Researcher: A loop tyrosine stands out in this site, touched by several side chains of the starting binder's first helix. It belongs to a Variovorax protein containing a C-terminal domain of the T6SS immunity protein Tdi1.

The target sequence is MTLDDLTVNFQHLQREKVLEDWAWLLGGDAVPILITAVGNAFVEDPSTGEVKLLDVGSPDVVPVAASASEFQDLLTQREFVLRFFDASLMVELLNTGQPLKAGQVFGFKRLPSLGGYYIVDNFEPTDIEVHFAVCGQLQAQTSHLAPGTEIRSVSIRDDGR

The starting minibinder, 87 residues long, is GEEKIYVEQQPLYKFLPRSEKRESQKELAEYVKEDVIEKGKDEFEFEINGVKGKIEATRSDDPDEPDIYFLKIKADNGIESELSVKI

Predicted structure:
């Protein structure tokens, strides 16, 4: 399994719009520099050069590197790649025979912040733009609610592309 | 069956890779199976990923969700979490 197996190409999308539904958490200026096949994103802060990981399911914003150059060095380190690109989960997902098509990630059926588990049955191939838009809108509407609050309805905007 | 969805606060798992969060979820479910279900405790000590503390467990009173347990977690490092486990 290589780094290419753990990342997805998103050149068909506008970089400035991929994470627009995450601005409430990331700020409006964060730029996606890599998208993992399990639906997380590494982002760069253009003012500082800092690289962070957006963990869509928690959600978390995890500091990773002080610069894109330091991040590129980390990508050569096997332990970093195995941990932060979730290689063991990817092996299990691929062993279920579910291929990703171009432009897709393994997205959550149910977000972990809403009780979903990190098991293969909780993932499905999902278009990159749909995954980040839907999860971003769900997390924006739910992340401020008290734990134990029952979610009865949420609004998801259809952006149409 | 339509499942109910609840907001969970997961600071105990924050900043971990998914594989480590997944392992922590498995360990927590084992505590519920052993200490709550088998032993009948509603409060117990835990150690997960080197973090120790206490958990208060309450079974859902919803007859449609009898397998859901709500956990209030107070870690010795000061982290507090509230989340659910489905058994």
């Amino acid at each position: 399994m290589t780094l290419d197996d753990l990342t997805v190409n998103f050149q068909h999308l506008q970089r400035e719009k991929v994470l627009e539904d995450w601005a409430w958490l990331l700020g409006g200026d964060a730029v996606p520099i890599l998208i993992t096949a399990v639906g997380n994103a590494f982002v760069e802060d253009p003012s500082t050069g800092e690289v962070k990981l957006l963990d869509v399911g928690s959600p978390d914003v995890v500091p990773v590197a002080a610069s894109a150059s330091e991040f590129q060095d980390l990508l050569t380190q096997r332990e970093f790649v195995l941990r932060f690109f979730d290689a063991s989960l990817m092996v299990e997902l691929l062993n279920t025979g579910q291929p990703l098509k171009a432009g897709q990630v393994f997205g959550f059926k149910r977000l972990p912040s809403l009780g979903g588990y990190y098991i293969v049955d909780n993932f499905e191939p999902t278009d990159i733009e749909v995954h980040f838009a839907v999860c971003g809108q769900l997390q924006a509407q739910t992340s401020h609610l008290a734990p134990g609050t029952e979610i009865r309805s949420v609004s998801i905007r259809d952006d149409g592309r | 069956g339509e499942e109910k969805i609840y907001v969970e606060q997961q600071p105990l798992y924050k900043f971990l890779p998914r594989s480590e969060k997944r392992e922590s979820q498995k360990e927590l479910a084992e505590y519920v199976k052993e200490d709550v279900i088998e032993k009948g405790k509603d409060e117990f000590e835990f150690e997960i990923n080197g973090v120790k503390g206490k958990i208060e467990a309450t079974r859902s009173d919803d007859p449609d969700e009898p397998d859901i347990y709500f956990l209030k977690i107070k870690a010795d490092n000061g982290i507090e979490s509230e989340l659910s486990v489905k058994i």

Modeller: That tyrosine is the target's Tyr118. All structures and outcomes here are computed, not measured. Each variant is compared with the template, the best design so far.

Researcher: The binder's Ile5, in its N-terminal loop, rests against target Arg110, Leu114 and Ile151. Summarise the binding consequence of mutating isoleucine 5 to leucine.

Modeller: Greatly enhanced predicted binding, so this becomes the template. Leucine loses Leu114 but keeps the other contacts, including a backbone hydrogen bond with Ile151. Binder Gln10 gains a hydrogen bond to Tyr118. The loop may settle better, though the local contacts don't explain so large a gain.

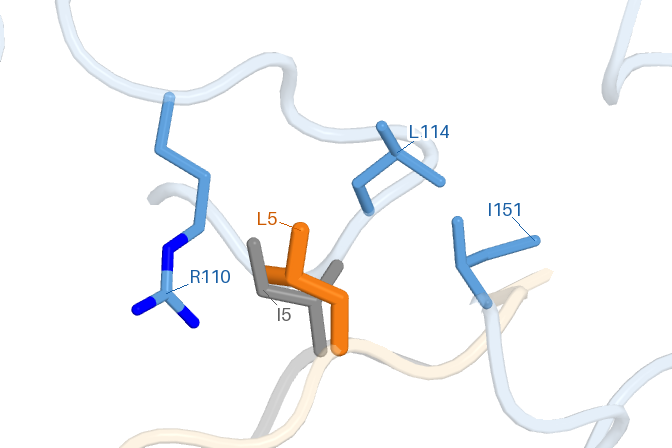
Isoleucine 5 to leucine, with the old side chain gray, the new one orange, and target Arg110, Leu114 and Ile151 blue. Throughout, dashed lines are the polar contacts of just the one model drawn; only those that persist from model to model count as bonds in the text.

Researcher: Binder Arg18, in the first helix, hydrogen-bonds to target Asn40 and the Val38 backbone, pairs with Asp55, and touches Asp86, Phe108 and Tyr118. Would arginine 18 to methionine hurt binding?

Modeller: No, it should help, and it is carried forward. Those polar bonds go, but methionine nestles among target Val38, Leu89, Phe108, Tyr118 and Phe123. This largely hydrophobic pocket probably suits a flexible nonpolar chain better than a charged one.

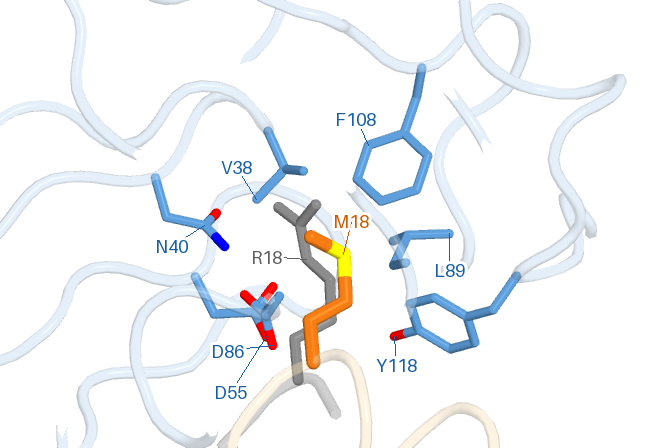
Arginine 18 to methionine among target Val38, Asp55, Leu89, Phe108 and Tyr118.

Researcher: The binder's loop residue Gln10 now hydrogen-bonds to Tyr118. Does glutamine 10 to histidine strengthen or weaken the complex?

Modeller: It strengthens the modelled complex and joins the template. Histidine makes no persistent target contact, so the benefit may be indirect: binder Ser19 and Arg22 gain hydrogen bonds to the target's Arg83 backbone and Ser88, respectively.

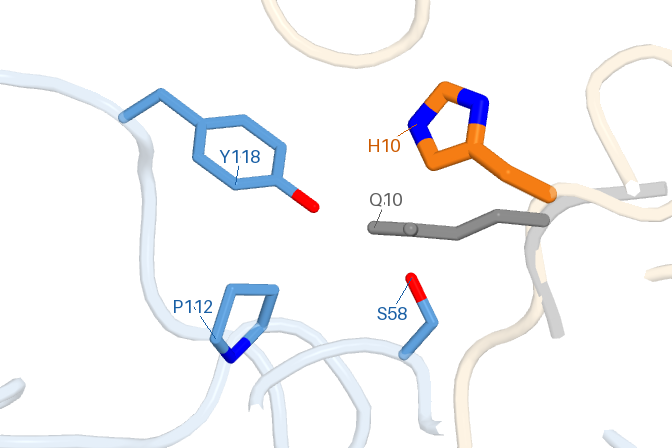
Glutamine 10 to histidine near target Ser58, Pro112 and Tyr118.

Researcher: Binder Leu16, just before the helix, only grazes target Asp55, Asp60, Val62 and Arg83. Does leucine 16 to glutamine make the association less stable?

Modeller: Yes, much less stable in the prediction. Glutamine also makes only glancing contact, while binder Lys21, Arg22 and Ile68 lose interactions. Leucine's hydrophobic bulk may help position the binding segment.

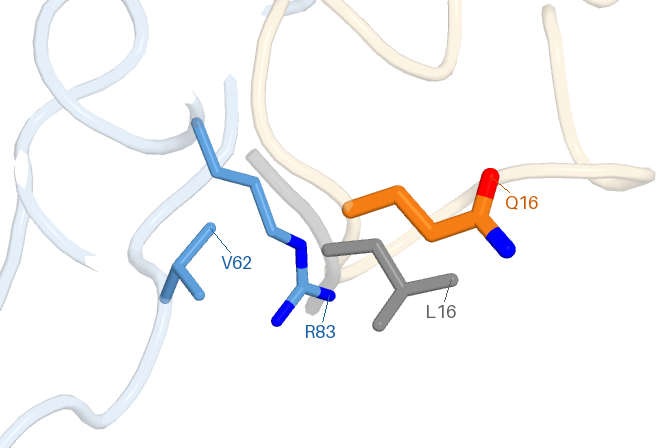
Leucine 16 to glutamine beside target Val62 and Arg83.

Researcher: Lys21, on the binder's helix, forms salt bridges with target Asp55 and Asp60 and touches Ser58 and Tyr118. What does lysine 21 to arginine mean for binding?

Modeller: Reduced predicted binding, so lysine stays. Arginine keeps the salt bridges and hydrogen-bonds to Ser58, but binder Met18 loses target Phe108. The larger head group may disturb the neighbouring pocket.

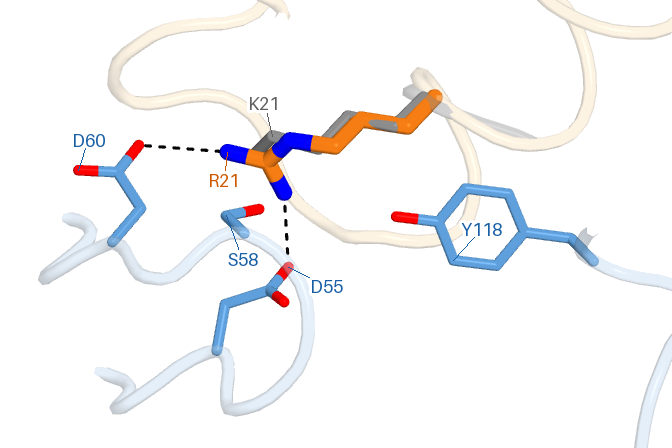
Lysine 21 to arginine with target Asp55, Ser58, Asp60 and Tyr118.

Researcher: The binder's Gln9 lies in the loop against target Pro147. Would glutamine 9 to aspartate hurt its hold?

Modeller: No, it is expected to help, and the template adopts it. Aspartate still touches Pro147, while binder Val7 gains target Thr149, His10 reaches target Pro112, and Lys14 pairs with target Asp60. A short, charged side chain may favor a better loop shape.

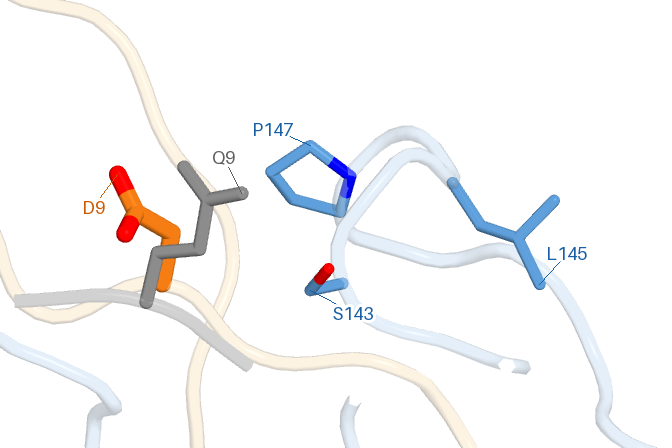
Glutamine 9 to aspartate near target Ser143, Leu145 and Pro147.

Researcher: Binder Arg22, in the helix, pairs with target Glu92, leans on Tyr118 and hydrogen-bonds to its backbone. Does arginine 22 to phenylalanine strengthen or weaken the complex?

Modeller: It weakens it greatly in the prediction, and no reliable binding arrangement emerges. Phenylalanine can supply neither the charge nor the side-chain hydrogen bond, which is the likely reason.

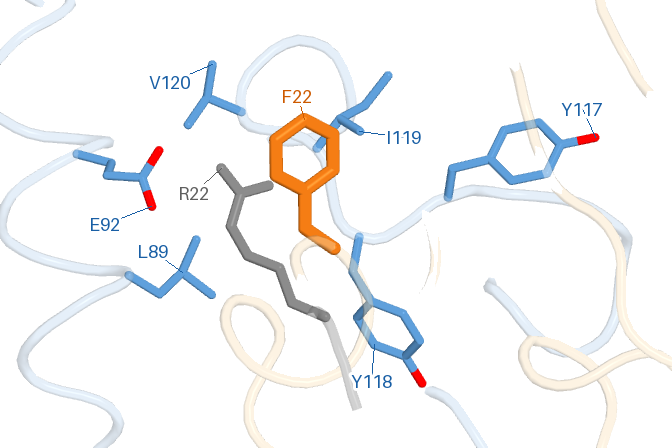
Arginine 22 to phenylalanine, overlaid on the template's pose, near target Leu89, Glu92 and Tyr118.

Researcher: Ser84, on the binder's fourth strand, touches and hydrogen-bonds to target Tyr117. Does serine 84 to aspartate destabilise the association?

Modeller: Yes, the computed association is less stable. Aspartate keeps those interactions, but binder Val7 loses target Thr149, and Phe15 loses target Val62 and its backbone bond to Asp60. The added charge may shift how the binder sits.

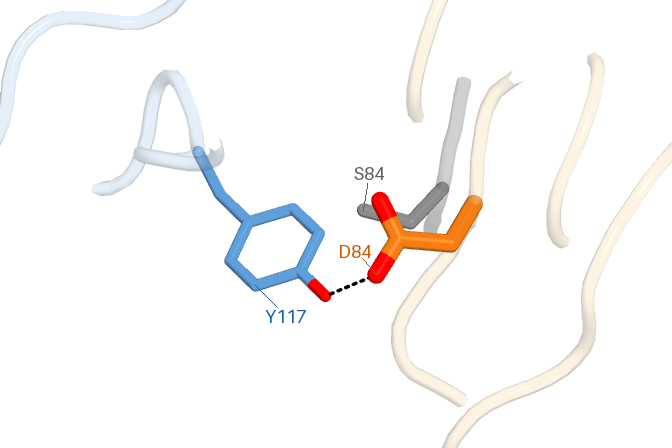
Serine 84 to aspartate beside target Tyr117.

Researcher: Ile68, on the binder's third strand, also rests on Tyr117. Summarise the effect of isoleucine 68 to leucine.

Modeller: Reduced binding is predicted. Leucine only brushes Tyr117, and binder Ser84 stops packing against it. Isoleucine's branching, which suits strands, probably fits better here.

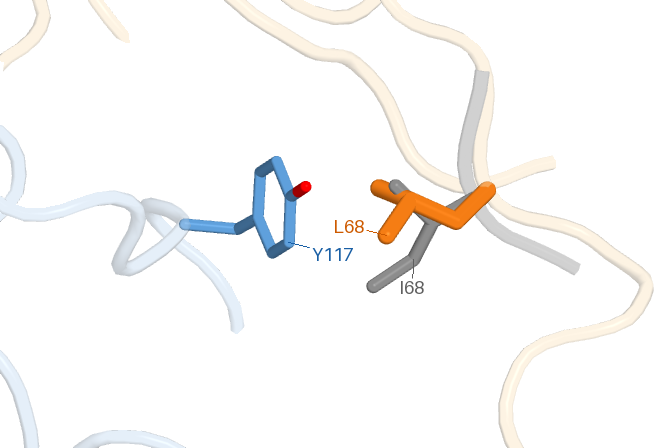
Isoleucine 68 to leucine beside target Tyr117.

Researcher: Binder Leu5 touches target Arg110 and shares a backbone hydrogen bond with Ile151. Would leucine 5 to phenylalanine hurt binding?

Modeller: No, likely no real effect in the prediction, so the template keeps leucine. Phenylalanine preserves both interactions, suggesting there is room for a ring but nothing extra for it to grip.

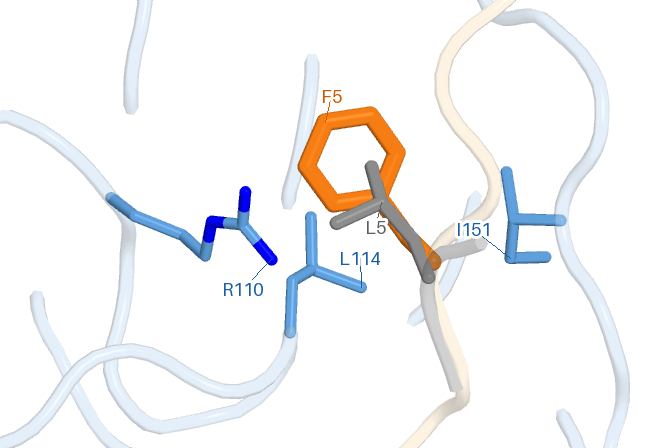
Leucine 5 to phenylalanine near target Arg110, Leu114 and Ile151.

Researcher: Binder Pro17 leads into the helix and sits against target Arg83 and Phe84. Does proline 17 to lysine strengthen or weaken the complex?

Modeller: It is predicted to weaken it severely, leaving no trustworthy model of the complex. Losing proline's rigidity and placing a positive charge near Arg83 could both contribute.

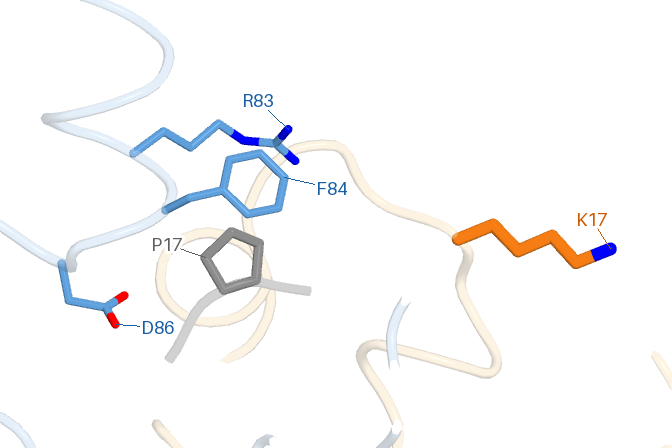
Proline 17 to lysine, overlaid on the template's pose, near target Arg83, Phe84 and Asp86.

Researcher: Glu20, in the binder's helix, touches target Arg83 and forms a salt bridge with it. Does glutamate 20 to leucine make the association less stable?

Modeller: Yes, far less stable as modelled. Leucine still touches Arg83 but cannot pair with its charge, and binder Met18 loses target Leu89. The salt bridge probably helps anchor the helix.

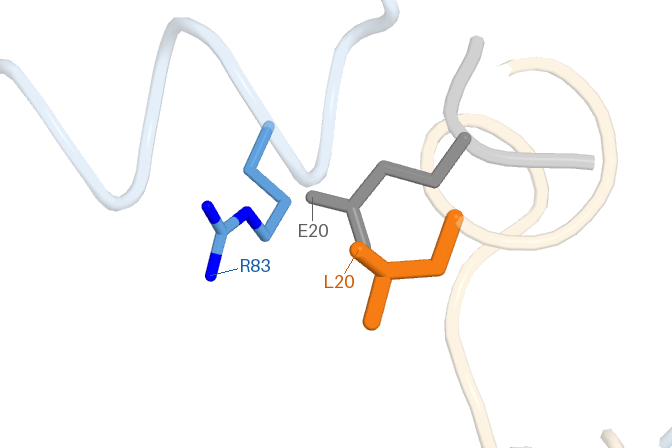
Glutamate 20 to leucine beside target Arg83.

Researcher: The template's Asp9 lies against target Pro147. What is the binding consequence of aspartate 9 to methionine?

Modeller: Sharply reduced predicted binding. Methionine still touches Pro147, but binder His10 loses target Pro112, and Phe15 stops packing against target Asp60 and Val62. Since glutamine, aspartate and methionine all reach Pro147, the difference probably lies in how they shape the loop.

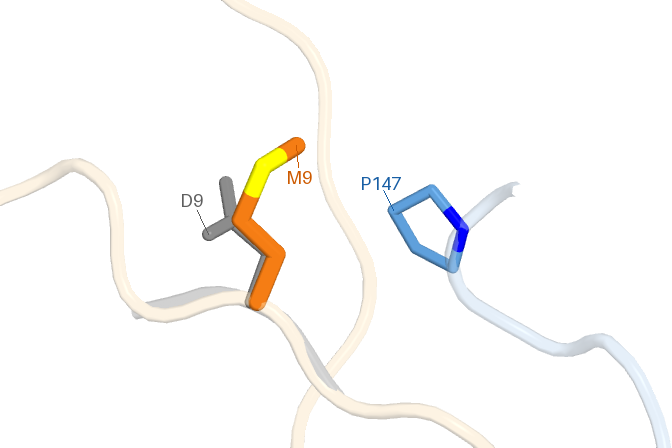
Aspartate 9 to methionine beside target Pro147.

Researcher: Back to binder Pro17, against target Arg83 and Phe84. Would proline 17 to arginine hurt binding?

Modeller: Yes, it's predicted to hurt badly. Arginine keeps those neighbours and also reaches target Leu53 and Val62, but its charge lands close to Arg83. As with lysine, repulsion and a looser backbone are plausible causes.

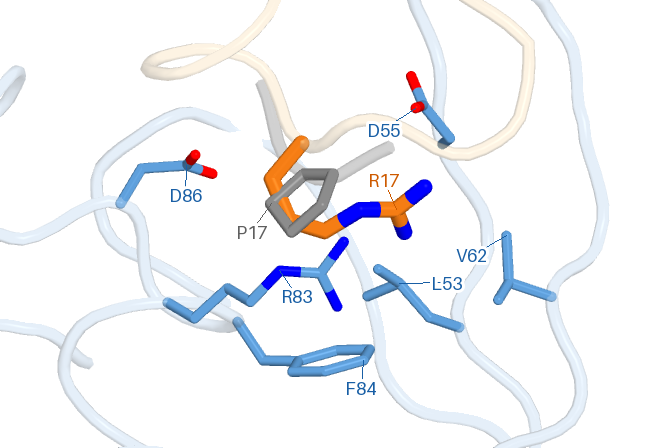
Proline 17 to arginine among target Leu53, Val62, Arg83 and Phe84.

Researcher: Binder Ile68 still rests on target Tyr117. Does isoleucine 68 to tyrosine strengthen or weaken the complex?

Modeller: It weakens the computed complex, so isoleucine stays. Tyrosine also lies against Tyr117, and the contacts don't explain the loss. Like leucine, it lacks isoleucine's branch next to the backbone.

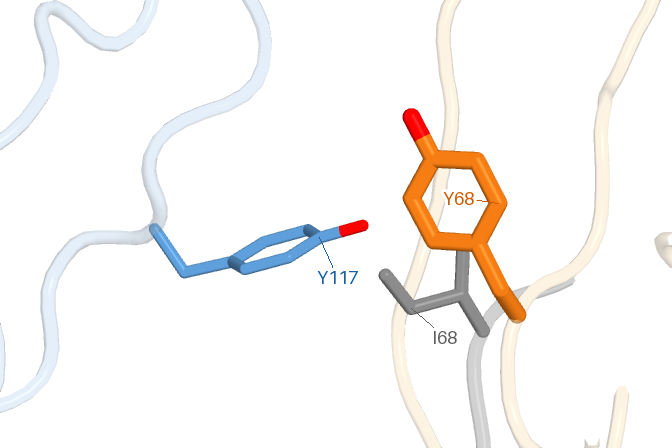
Isoleucine 68 to tyrosine beside target Tyr117.

Researcher: Which design comes out best?

Modeller: The one combining isoleucine 5 to leucine, glutamine 9 to aspartate, glutamine 10 to histidine and arginine 18 to methionine. It is predicted to bind far better than the start, with a confidently modelled interface.

Its sequence is GEEKLYVEDHPLYKFLPMSEKRESQKELAEYVKEDVIEKGKDEFEFEINGVKGKIEATRSDDPDEPDIYFLKIKADNGIESELSVKI

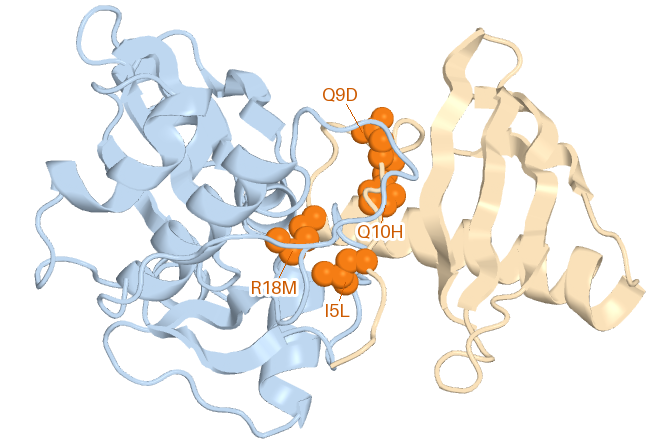
The final complex, with the target pale blue, the binder pale orange, and side chains that differ from the start as orange spheres.

Researcher: What does this target want from a binder?

Modeller: The predictions favor a hydrophobic anchor surrounded by matched charges. Binder Met18 fills the pocket by target Phe108 and Tyr118, while Glu20 pairs with target Arg83, Lys21 with Asp55 and Asp60, and Arg22 with Glu92. Leu16 and Pro17 are preferred ahead of that helix.

The binder's N-terminal loop makes backbone bonds along target Gly148 to Ile151, and does best with leucine or phenylalanine at 5, aspartate at 9 and histidine at 10. Against target Tyr117, the models prefer the binder's branched Ile68 and small, neutral Ser84.

They disfavor positive charge at binder position 17, nonpolar replacements at 9, 20 or 22, glutamine at 16, and even the conservative swap to arginine at 21.